# Mutating an antibody Fv against a bleomycin resistance family protein

The target is a bleomycin resistance family protein from Bacteroidaceae, possibly a single domain of it. Its site combines a helix, strands bearing both hydrophobic and polar side chains, and nearby loops.

Target sequence: MTYQNLTPNLMVADVAKTIEYYEKVLGFETIMSVPCDEKLVFAIVQSNNIMLMFQDEQSLKAEYPQLAECDYKAGLTLYIHVDNILSLYEQLKNQARIVKELHTTFYGSQDFVIEDCNNYILTFSQDK

Starting Fv: VH: EVKLQQSGAELARPGTSVKLSCKASGYTLMSLNVQWIKQRPGQGLEWIGAVNAYTGHTRFSQKFKGKATLTADKSSSTAYMQLSSLSSEDSAVYFCARYPLLDITRLKFAFGYWGQGTSVTVSA VL: DIVMTQSQKFMSTSIGDRVSITCKASQNINNYLAWYQQKPGQSPKLLIYSATSRHTGVPDRFIGSESGTDFTLTISNMQSEDLADYFCQQLLYQGKAFGAGTKLELK

Backbone model:
Amino acid sequence: MTYQNLTPNLMVADVAKTIEYYEKVLGFETIMSVPCDEKLVFAIVQSNNIMLMFQDEQSLKAEYPQLAECDYKAGLTLYIHVDNILSLYEQLKNQARIVKELHTTFYGSQDFVIEDCNNYILTFSQDK
Amino acid sequence: EVKLQQSGAELARPGTSVKLSCKASGYTLMSLNVQWIKQRPGQGLEWIGAVNAYTGHTRFSQKFKGKATLTADKSSSTAYMQLSSLSSEDSAVYFCARYPLLDITRLKFAFGYWGQGTSVTVSA
Amino acid sequence: DIVMTQSQKFMSTSIGDRVSITCKASQNINNYLAWYQQKPGQSPKLLIYSATSRHTGVPDRFIGSESGTDFTLTISNMQSEDLADYFCQQLLYQGKAFGAGTKLELK
């Protein structure tokens, strides 16, 4: 047995606004969406081999009742390797909420950190 | 099942514009990305670009930036491509397709549903 | 932009033969490759997705394989209805590029 893929499914307040942000700010492509009563409750976005899923908070809590009393968006962050981090930083520094400016880590990578439209933390990283 | 119906053949003069349509039917819980592809007579397939039918966001191959304009009308499940400043090099069959292909059990990264194609002929 | 190269534009074959059509990507696309069949006057039809997986309803004689950036569509026991143009396409990068196509013809 070999693990093939991992795709995070993130709880969000507004799926339509989330995919708009990921399309316009981060350059992802929406490849699937699921409406319920003319509101999107689930979507998948893709950039090359990277995929993310977004699910409406109410829908996700109904699917997993274990999440019903969670008032915290999980204690995870996303760590994303990129090529050409300088270009990405210049593009995003005026379009995204920067949490950490571009810097060199103690192990030699160049990193910066944003907060997305749902307050999820995304670290972008390029190895030297 | 899912069906993509494209608009009829176009005969146009150089320097004018045409607007092609691609209407989806069958169901509404499918991929929202409508792809456009060019094929000149006896030649291969060229990807033009795509439009997200829900958000209206577009992407283009570098070659077709400024030539093609892509739009969509979510309420009618119809995507549109306008070709501007037509020349003889724009004479081709134009296909629409959907990406990705949605199967009940899996997501297939491919163009699974294709329209029948629209012939555009540009002549003086 | 990524380039998909189908080096043979034409291939001659006979009914019952095993024929292999090749496609090379200019960079690593993992398994994000599809194969299409197109007959004159028709739209392309999906044969293979994810480099090796047959689309629903595609006969078992159509076999997709990969090695690095080299991709192959093999038709075992070629049939008369398999005479067509064949195109590969990459789906990892945004350009979604097609190969130039390979036409199968009878000897």

All structures and binding verdicts here come from computation, with no experiment behind them. Numbering is sequential along each chain. Antibody residues are marked heavy or light, and unmarked residues are the target's.

At the start, heavy Asn52 and Thr55 hydrogen-bond to the target helix at Glu23. Heavy Tyr99, Pro100 and Phe109 gather around target Ile31. Light Lys96 forms a salt bridge with Glu29, and light Leu92 rests against target Asn48 and Asn49. This Fv is the first incumbent, the best design so far.

## Design 1: heavy Ile30 and Ser106, light Tyr92 and His93

If the heavy chain takes isoleucine in place of Met30 and serine in place of Arg106, and the light chain tyrosine in place of Leu92 and histidine in place of Tyr93, the complex is predicted to form more readily.

Heavy Ile30 and light Tyr92 add hydrogen bonds from their backbones to target Ser33 and Asn48 respectively, and light Gln94 gains one to the Gly27 backbone. Light His93 only grazes Asn48, while heavy position 106 still lacks a lasting contact. The added bonds may explain the gain. All four mutations carry forward.

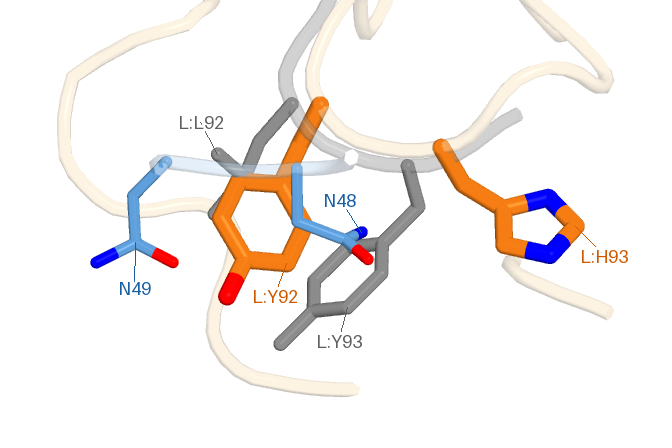
Light Tyr92 and His93 near target Asn48 and Asn49, with old side chains gray, new ones orange and target residues blue. In every panel, a dashed line is a polar contact in that particular model; the text goes by what most predictions agree on, which may be fewer bonds.

## Design 2: heavy Pro55 and Leu99, light Phe91 and Pro92

Looking at proline in place of heavy Thr55 and light Tyr92, leucine in place of heavy Tyr99 and phenylalanine in place of light Leu91, the predicted verdict is strongly unfavorable.

No reliable pose emerges. In the incumbent, heavy Thr55 hydrogen-bonds to Glu23 and heavy Tyr99 to Gln46. Their replacements lack hydroxyls, and the prolines may also distort the loops.

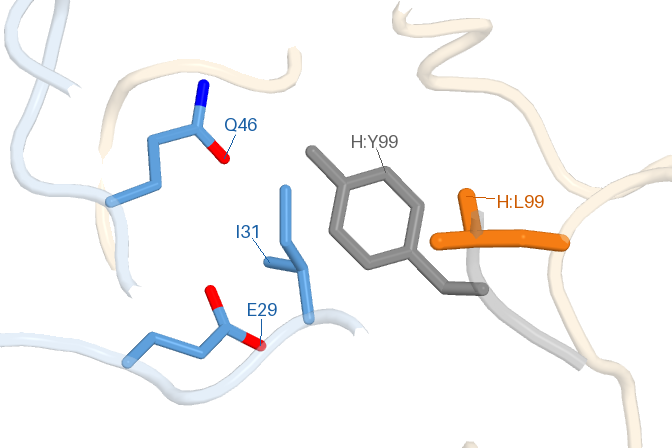
Leucine in place of heavy Tyr99, laid onto the incumbent's pose beside target Glu29, Ile31 and Gln46.

## Design 3: heavy Val30, Tyr33 and Ile54

On this prediction, heavy-chain valine in place of Ile30, tyrosine in place of Asn33 and isoleucine in place of Tyr54 would make binding much weaker.

The Fv cannot be placed with confidence. Heavy Asn33 normally bonds to Glu29 and the Thr30 backbone, where a bulky ring may not fit, though any of the mutations could be responsible.

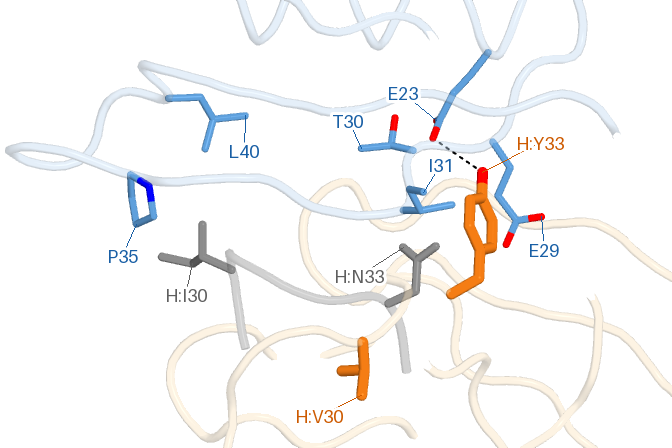
Heavy Tyr33 and Val30 with target Glu29, Thr30 and Ile31.

## Design 4: heavy Ile54, Lys107 and His109, light Thr93

With isoleucine in place of heavy Tyr54, lysine in place of heavy Leu107, histidine in place of heavy Phe109 and threonine in place of light His93, the complex is expected to form far less readily.

The new pose is uncertain. The incumbent's heavy Phe109 covers target Ile31, Gln46 and Met51, and heavy Leu107 brushes target Ile31 and Ile44. Polar or charged replacements plausibly suit this largely greasy patch poorly.

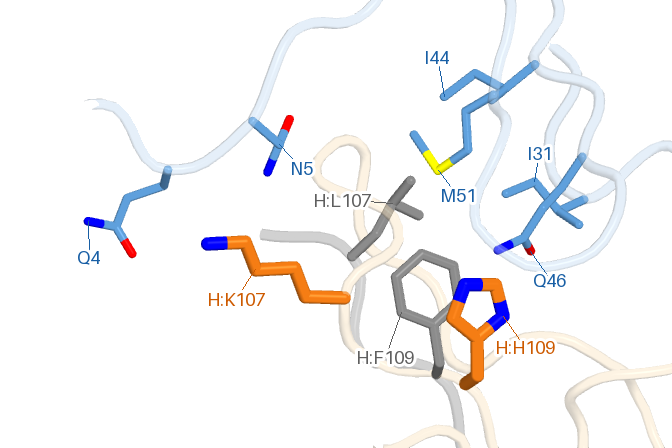
Heavy His109 and Lys107 with target Ile31, Ile44, Gln46 and Met51.

## Design 5: heavy Glu100, light Leu92 and Gly94

For glutamate in place of heavy Pro100, leucine in place of light Tyr92 and glycine in place of light Gln94, the computed verdict is favorable.

Each position gives something up. Heavy Glu100 leaves Ile31, light Gly94 drops the Gly27 bond, and light Leu92 retains only its packing against Asn48. Elsewhere, heavy Tyr54 reaches Ala16, heavy Leu101 meets Met32, and heavy Tyr99 shifts its hydrogen bond from Gln46 to Glu29. The benefit may therefore come from the loops resettling. This design becomes the incumbent.

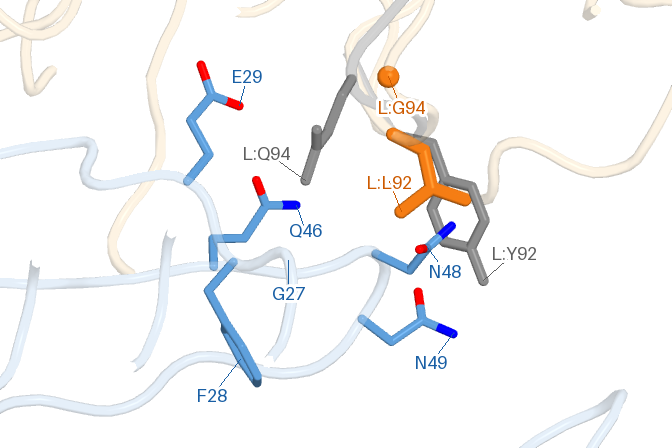
Light Leu92 and Gly94 with target Gly27, Asn48 and Asn49.

## Design 6: heavy Met99 and Gly105, light Tyr30

As modelled, methionine in place of heavy Tyr99, glycine in place of heavy Thr105 and tyrosine in place of light Asn30 would weaken binding.

Heavy Met99 holds neither Glu29 nor Ile31, and light Tyr30 trades a hydrogen bond to Asn49 for packing. Heavy Gly105 loses only a glancing touch. New contacts, including a bond from heavy Ser31 to the Ile31 backbone, apparently do not compensate.

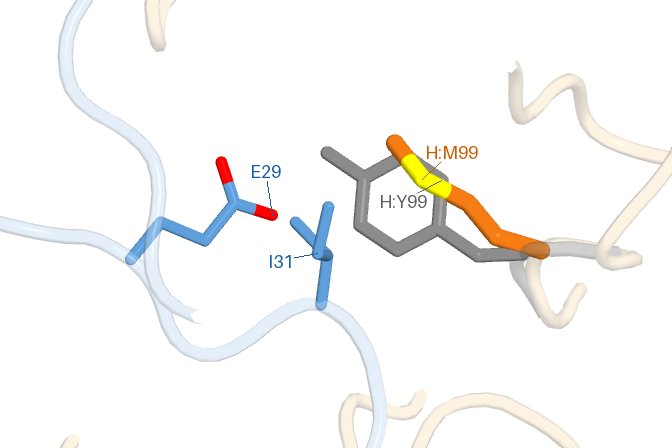
Methionine in place of heavy Tyr99, with target Glu29 and Ile31.

## Design 7: heavy Leu54 and Phe104

If the heavy chain takes leucine in place of Tyr54 and phenylalanine in place of Ile104, the complex is predicted to form more readily.

Like the tyrosine, heavy Leu54 sits against the nonpolar target pair Ala16 and Leu40. Heavy position 104 has no persistent contact before or after. Heavy Ile30 gains a backbone-to-backbone bond with Ser33, while heavy Thr55 leaves Ile19. These contacts do not clearly explain the gain. Both mutations are kept.

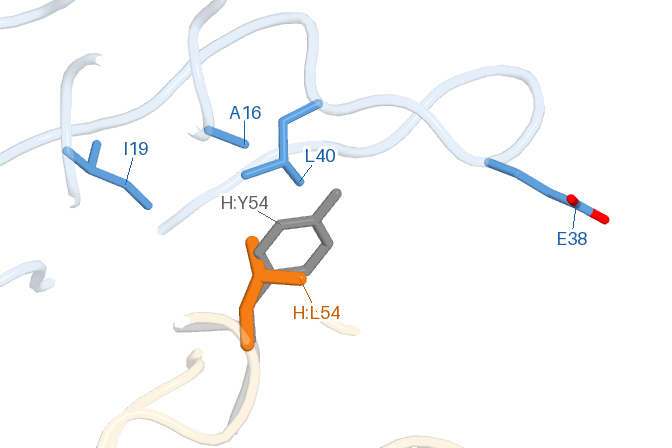
Leucine in place of heavy Tyr54, with target Ala16, Ile19 and Leu40.

## Design 8: heavy Ile32, Glu33, Tyr52 and Trp99

Looking at heavy-chain isoleucine in place of Leu32, glutamate in place of Asn33, tyrosine in place of Asn52 and tryptophan in place of Tyr99, the predicted verdict is strongly unfavorable.

There is no trustworthy pose to inspect. The replaced asparagines bond to the Thr30 backbone and Glu23 in the incumbent. Heavy Glu33 may repel nearby target Glu29, and heavy Tyr52 may crowd the helix.

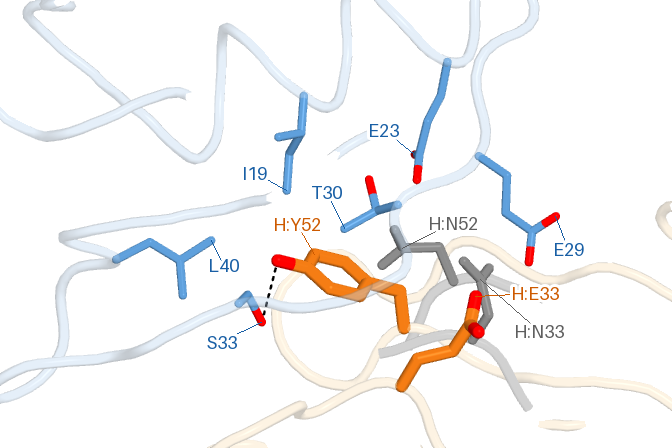
Heavy Tyr52 and Glu33 with target Glu23, Glu29 and Thr30.

## Design 9: heavy Lys57 and Leu109

On this prediction, lysine in place of heavy His57 and leucine in place of heavy Phe109 would make binding much weaker.

The complex has no dependable arrangement. Heavy His57 lies against both Glu23 and Lys24 of the target, so a lysine could meet repulsion as well as attraction. Leucine offers less surface than phenylalanine for covering Ile31 and Gln46.

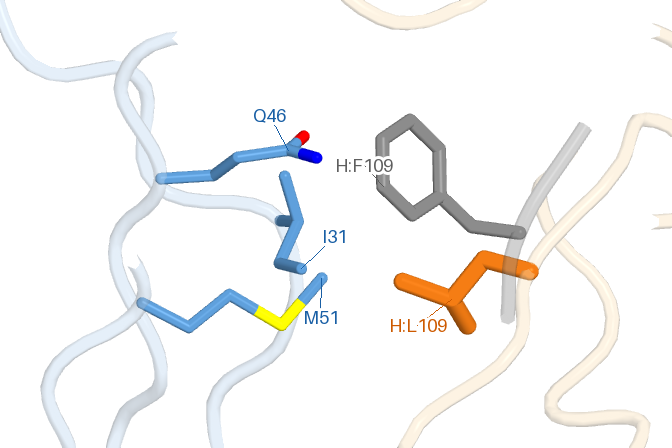
Leucine in place of heavy Phe109, with target Ile31, Gln46 and Met51.

## Design 10: heavy Ala104, light Gln30

Given alanine in place of heavy Phe104 and glutamine in place of light Asn30, the complex is expected to form less readily.

Light Gln30 loses the hydrogen bond to Asn49 and merely skims it, suggesting that the amide's reach matters. Neither residue at heavy 104 makes steady contact, but an indirect effect remains possible.

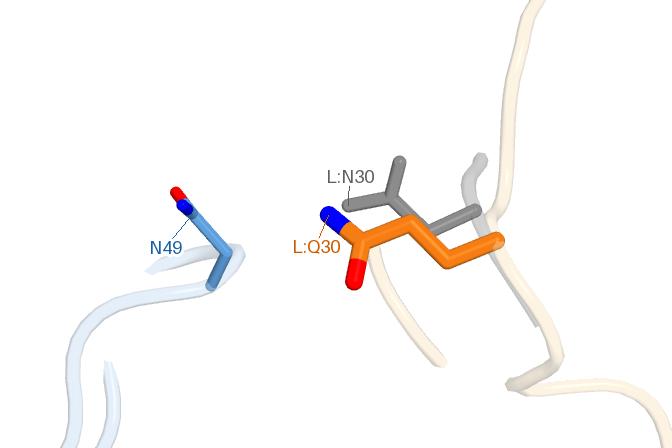
Glutamine in place of light Asn30, with target Asn49.

## Design 11: heavy Phe99, Leu106 and Leu109

For heavy-chain phenylalanine in place of Tyr99 and leucine in place of both Ser106 and Phe109, the computed verdict is strongly unfavorable.

Lacking the hydroxyl, heavy Phe99 cannot bond to Glu29, and it also leaves Ile31. Heavy Leu109 keeps Ile31 but loses Gln46, while heavy Leu106 only grazes target Gln4 and Asn5. The bonds to Ser33 and Asn49 vanish too, so the cost seems spread across the interface.

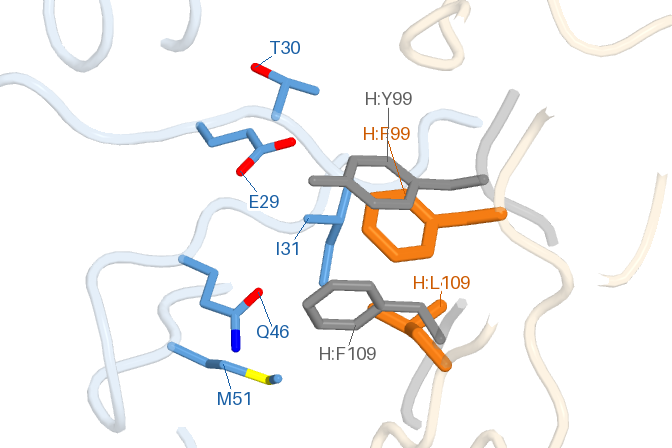
Heavy Phe99 and Leu109 with target Glu29, Ile31 and Gln46.

## Design 12: heavy Val30, Gln32, Phe57 and Pro106

As modelled, heavy-chain valine in place of Ile30, glutamine in place of Leu32, phenylalanine in place of His57 and proline in place of Ser106 would weaken binding.

Heavy Val30 and Phe57 preserve their predecessors' contacts, heavy Gln32 swaps packing against Ser33 for a hydrogen bond, and heavy Pro106 brushes Asn5. The contacts leave the decline unexplained.

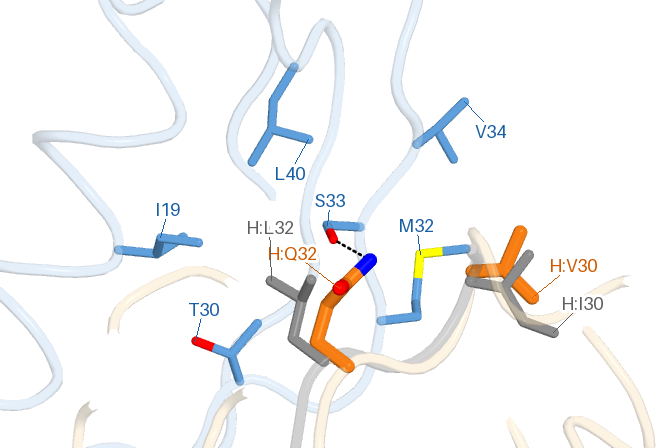
Heavy Val30 and Gln32 with target Met32, Ser33 and Val34.

## Design 13: heavy Gln30, Lys52, Lys57 and Asp99

If the heavy chain takes glutamine in place of Ile30, lysine in place of both Asn52 and His57, and aspartate in place of Tyr99, the complex is predicted to form far less readily.

Although lysines might seem to complement Glu23, no convincing pose results. They may be too long for this spot, and heavy Asp99 would put negative charge where tyrosine engages Glu29.

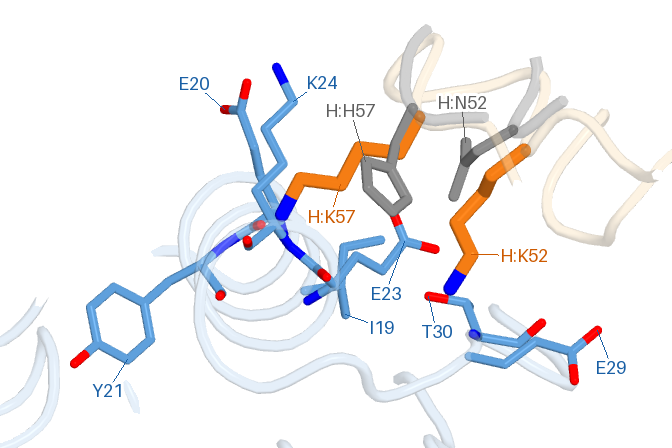
Heavy Lys57 and Lys52, laid onto the incumbent's pose beside target Glu20, Glu23 and Lys24.

## Design 14: heavy Lys99 and Ile101

Looking at lysine in place of heavy Tyr99 and isoleucine in place of heavy Leu101, the predicted verdict is strongly unfavorable.

Heavy Lys99 forms a salt bridge with Glu29 but gives up the ring's packing against Glu29 and Ile31. Heavy Ile101 still meets Met32, while light Asn30 loses its Asn49 bond. Charge pairing appears insufficient to offset these losses.

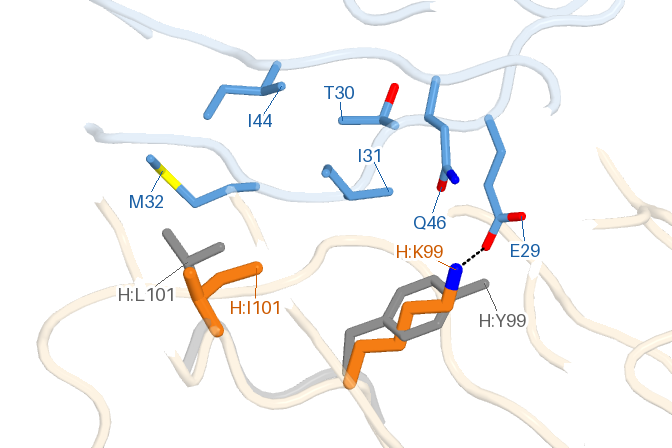
Heavy Lys99 and Ile101 with target Glu29, Ile31 and Met32.

## Design 15: heavy Phe54, light Gly92

On this prediction, phenylalanine in place of heavy Leu54 and glycine in place of light Leu92 would make binding much weaker.

Heavy Phe54 retains target Ala16 and Leu40, though neighboring residues lose some packing against the helix. Light Gly92 gains a backbone bond with Asn48 but has no side chain to cover Asn48 and Asn49. Light Tyr32 now touches both, yet the light Asn30 bond to Asn49 disappears. Either region could account for the drop.

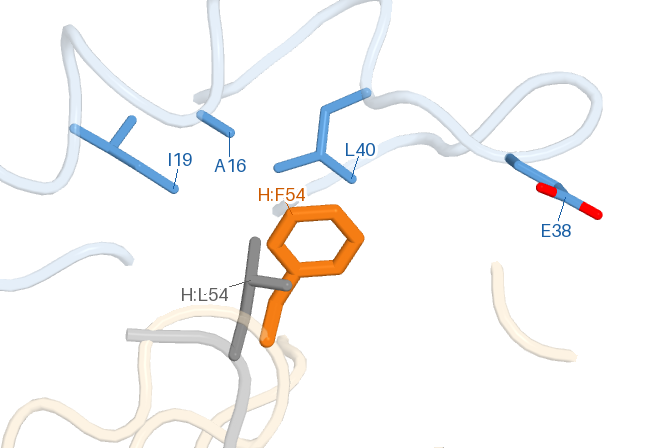
Phenylalanine in place of heavy Leu54, with target Ala16, Ile19 and Leu40.

## Design 16: heavy Trp99 and Val101

With tryptophan in place of heavy Tyr99 and valine in place of heavy Leu101, the complex is expected to form less readily.

Heavy Trp99 reproduces the tyrosine's hydrogen bond and packing, and heavy Val101 still reaches Met32. The contacts offer no clear reason for the loss.

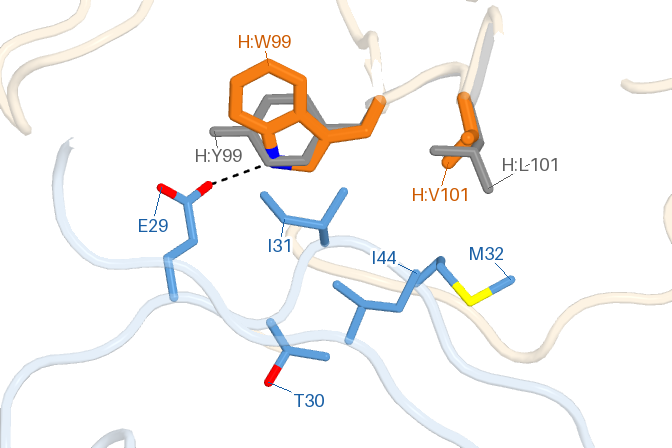
Heavy Trp99 and Val101 with target Glu29, Ile31 and Met32.

## The final incumbent

Design 7 is the best overall, with a confidently modelled interface and predicted binding far better than the starting Fv's. Its mutations are heavy Ile30, Leu54, Glu100, Phe104 and Ser106, and light His93 and Gly94.

Final Fv: VH: EVKLQQSGAELARPGTSVKLSCKASGYTLISLNVQWIKQRPGQGLEWIGAVNALTGHTRFSQKFKGKATLTADKSSSTAYMQLSSLSSEDSAVYFCARYELLDFTSLKFAFGYWGQGTSVTVSA VL: DIVMTQSQKFMSTSIGDRVSITCKASQNINNYLAWYQQKPGQSPKLLIYSATSRHTGVPDRFIGSESGTDFTLTISNMQSEDLADYFCQQLLHGGKAFGAGTKLELK

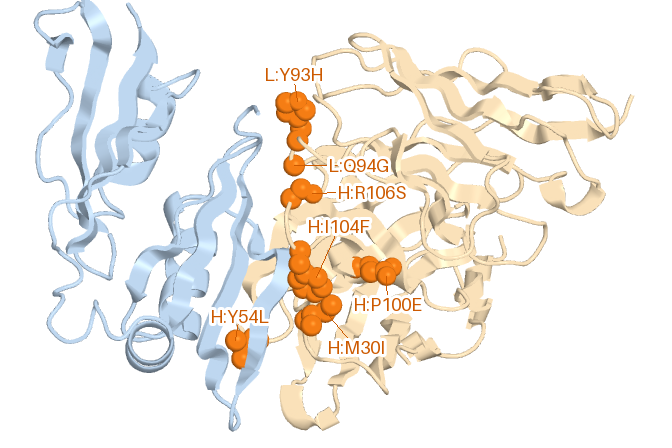
The whole final complex, with the target pale blue, the Fv pale orange and side chains that differ from the start as orange spheres.

## What this target wants

Every design changes several residues, so preferences at single positions are inferences.

Over the strands, the predictions favor aromatic and aliphatic cover with well-placed polar groups. Heavy Tyr99 both bonds to Glu29 and packs against Ile31, and heavy Phe109 spans target Ile31 and Gln46. Heavy Leu101 meets Met32, and heavy Leu107 covers target Thr7, Ile44 and Met51. Light Lys96 and heavy Arg59 supply positive charge beside Glu29, while compact heavy Asn33 and the heavy Ile30 backbone bond to the target's main chain.

At the helix, they favor small hydrogen-bonding side chains at heavy 52 and 55 for Glu23, histidine at heavy 57, and leucine at heavy 54 against target Ala16 and Leu40. At the Asn48 and Asn49 loop, they favor packing from light Leu92 and hydrogen bonds from light Asn30 and light His93.

They disfavor replacing heavy Tyr99 or heavy Phe109, putting bulk or charge at heavy 33 and 52, placing lysine at heavy 57, lengthening light Asn30, and using glycine or proline at light 92. A new salt bridge or hydrogen bond need not improve predicted binding when existing packing is lost.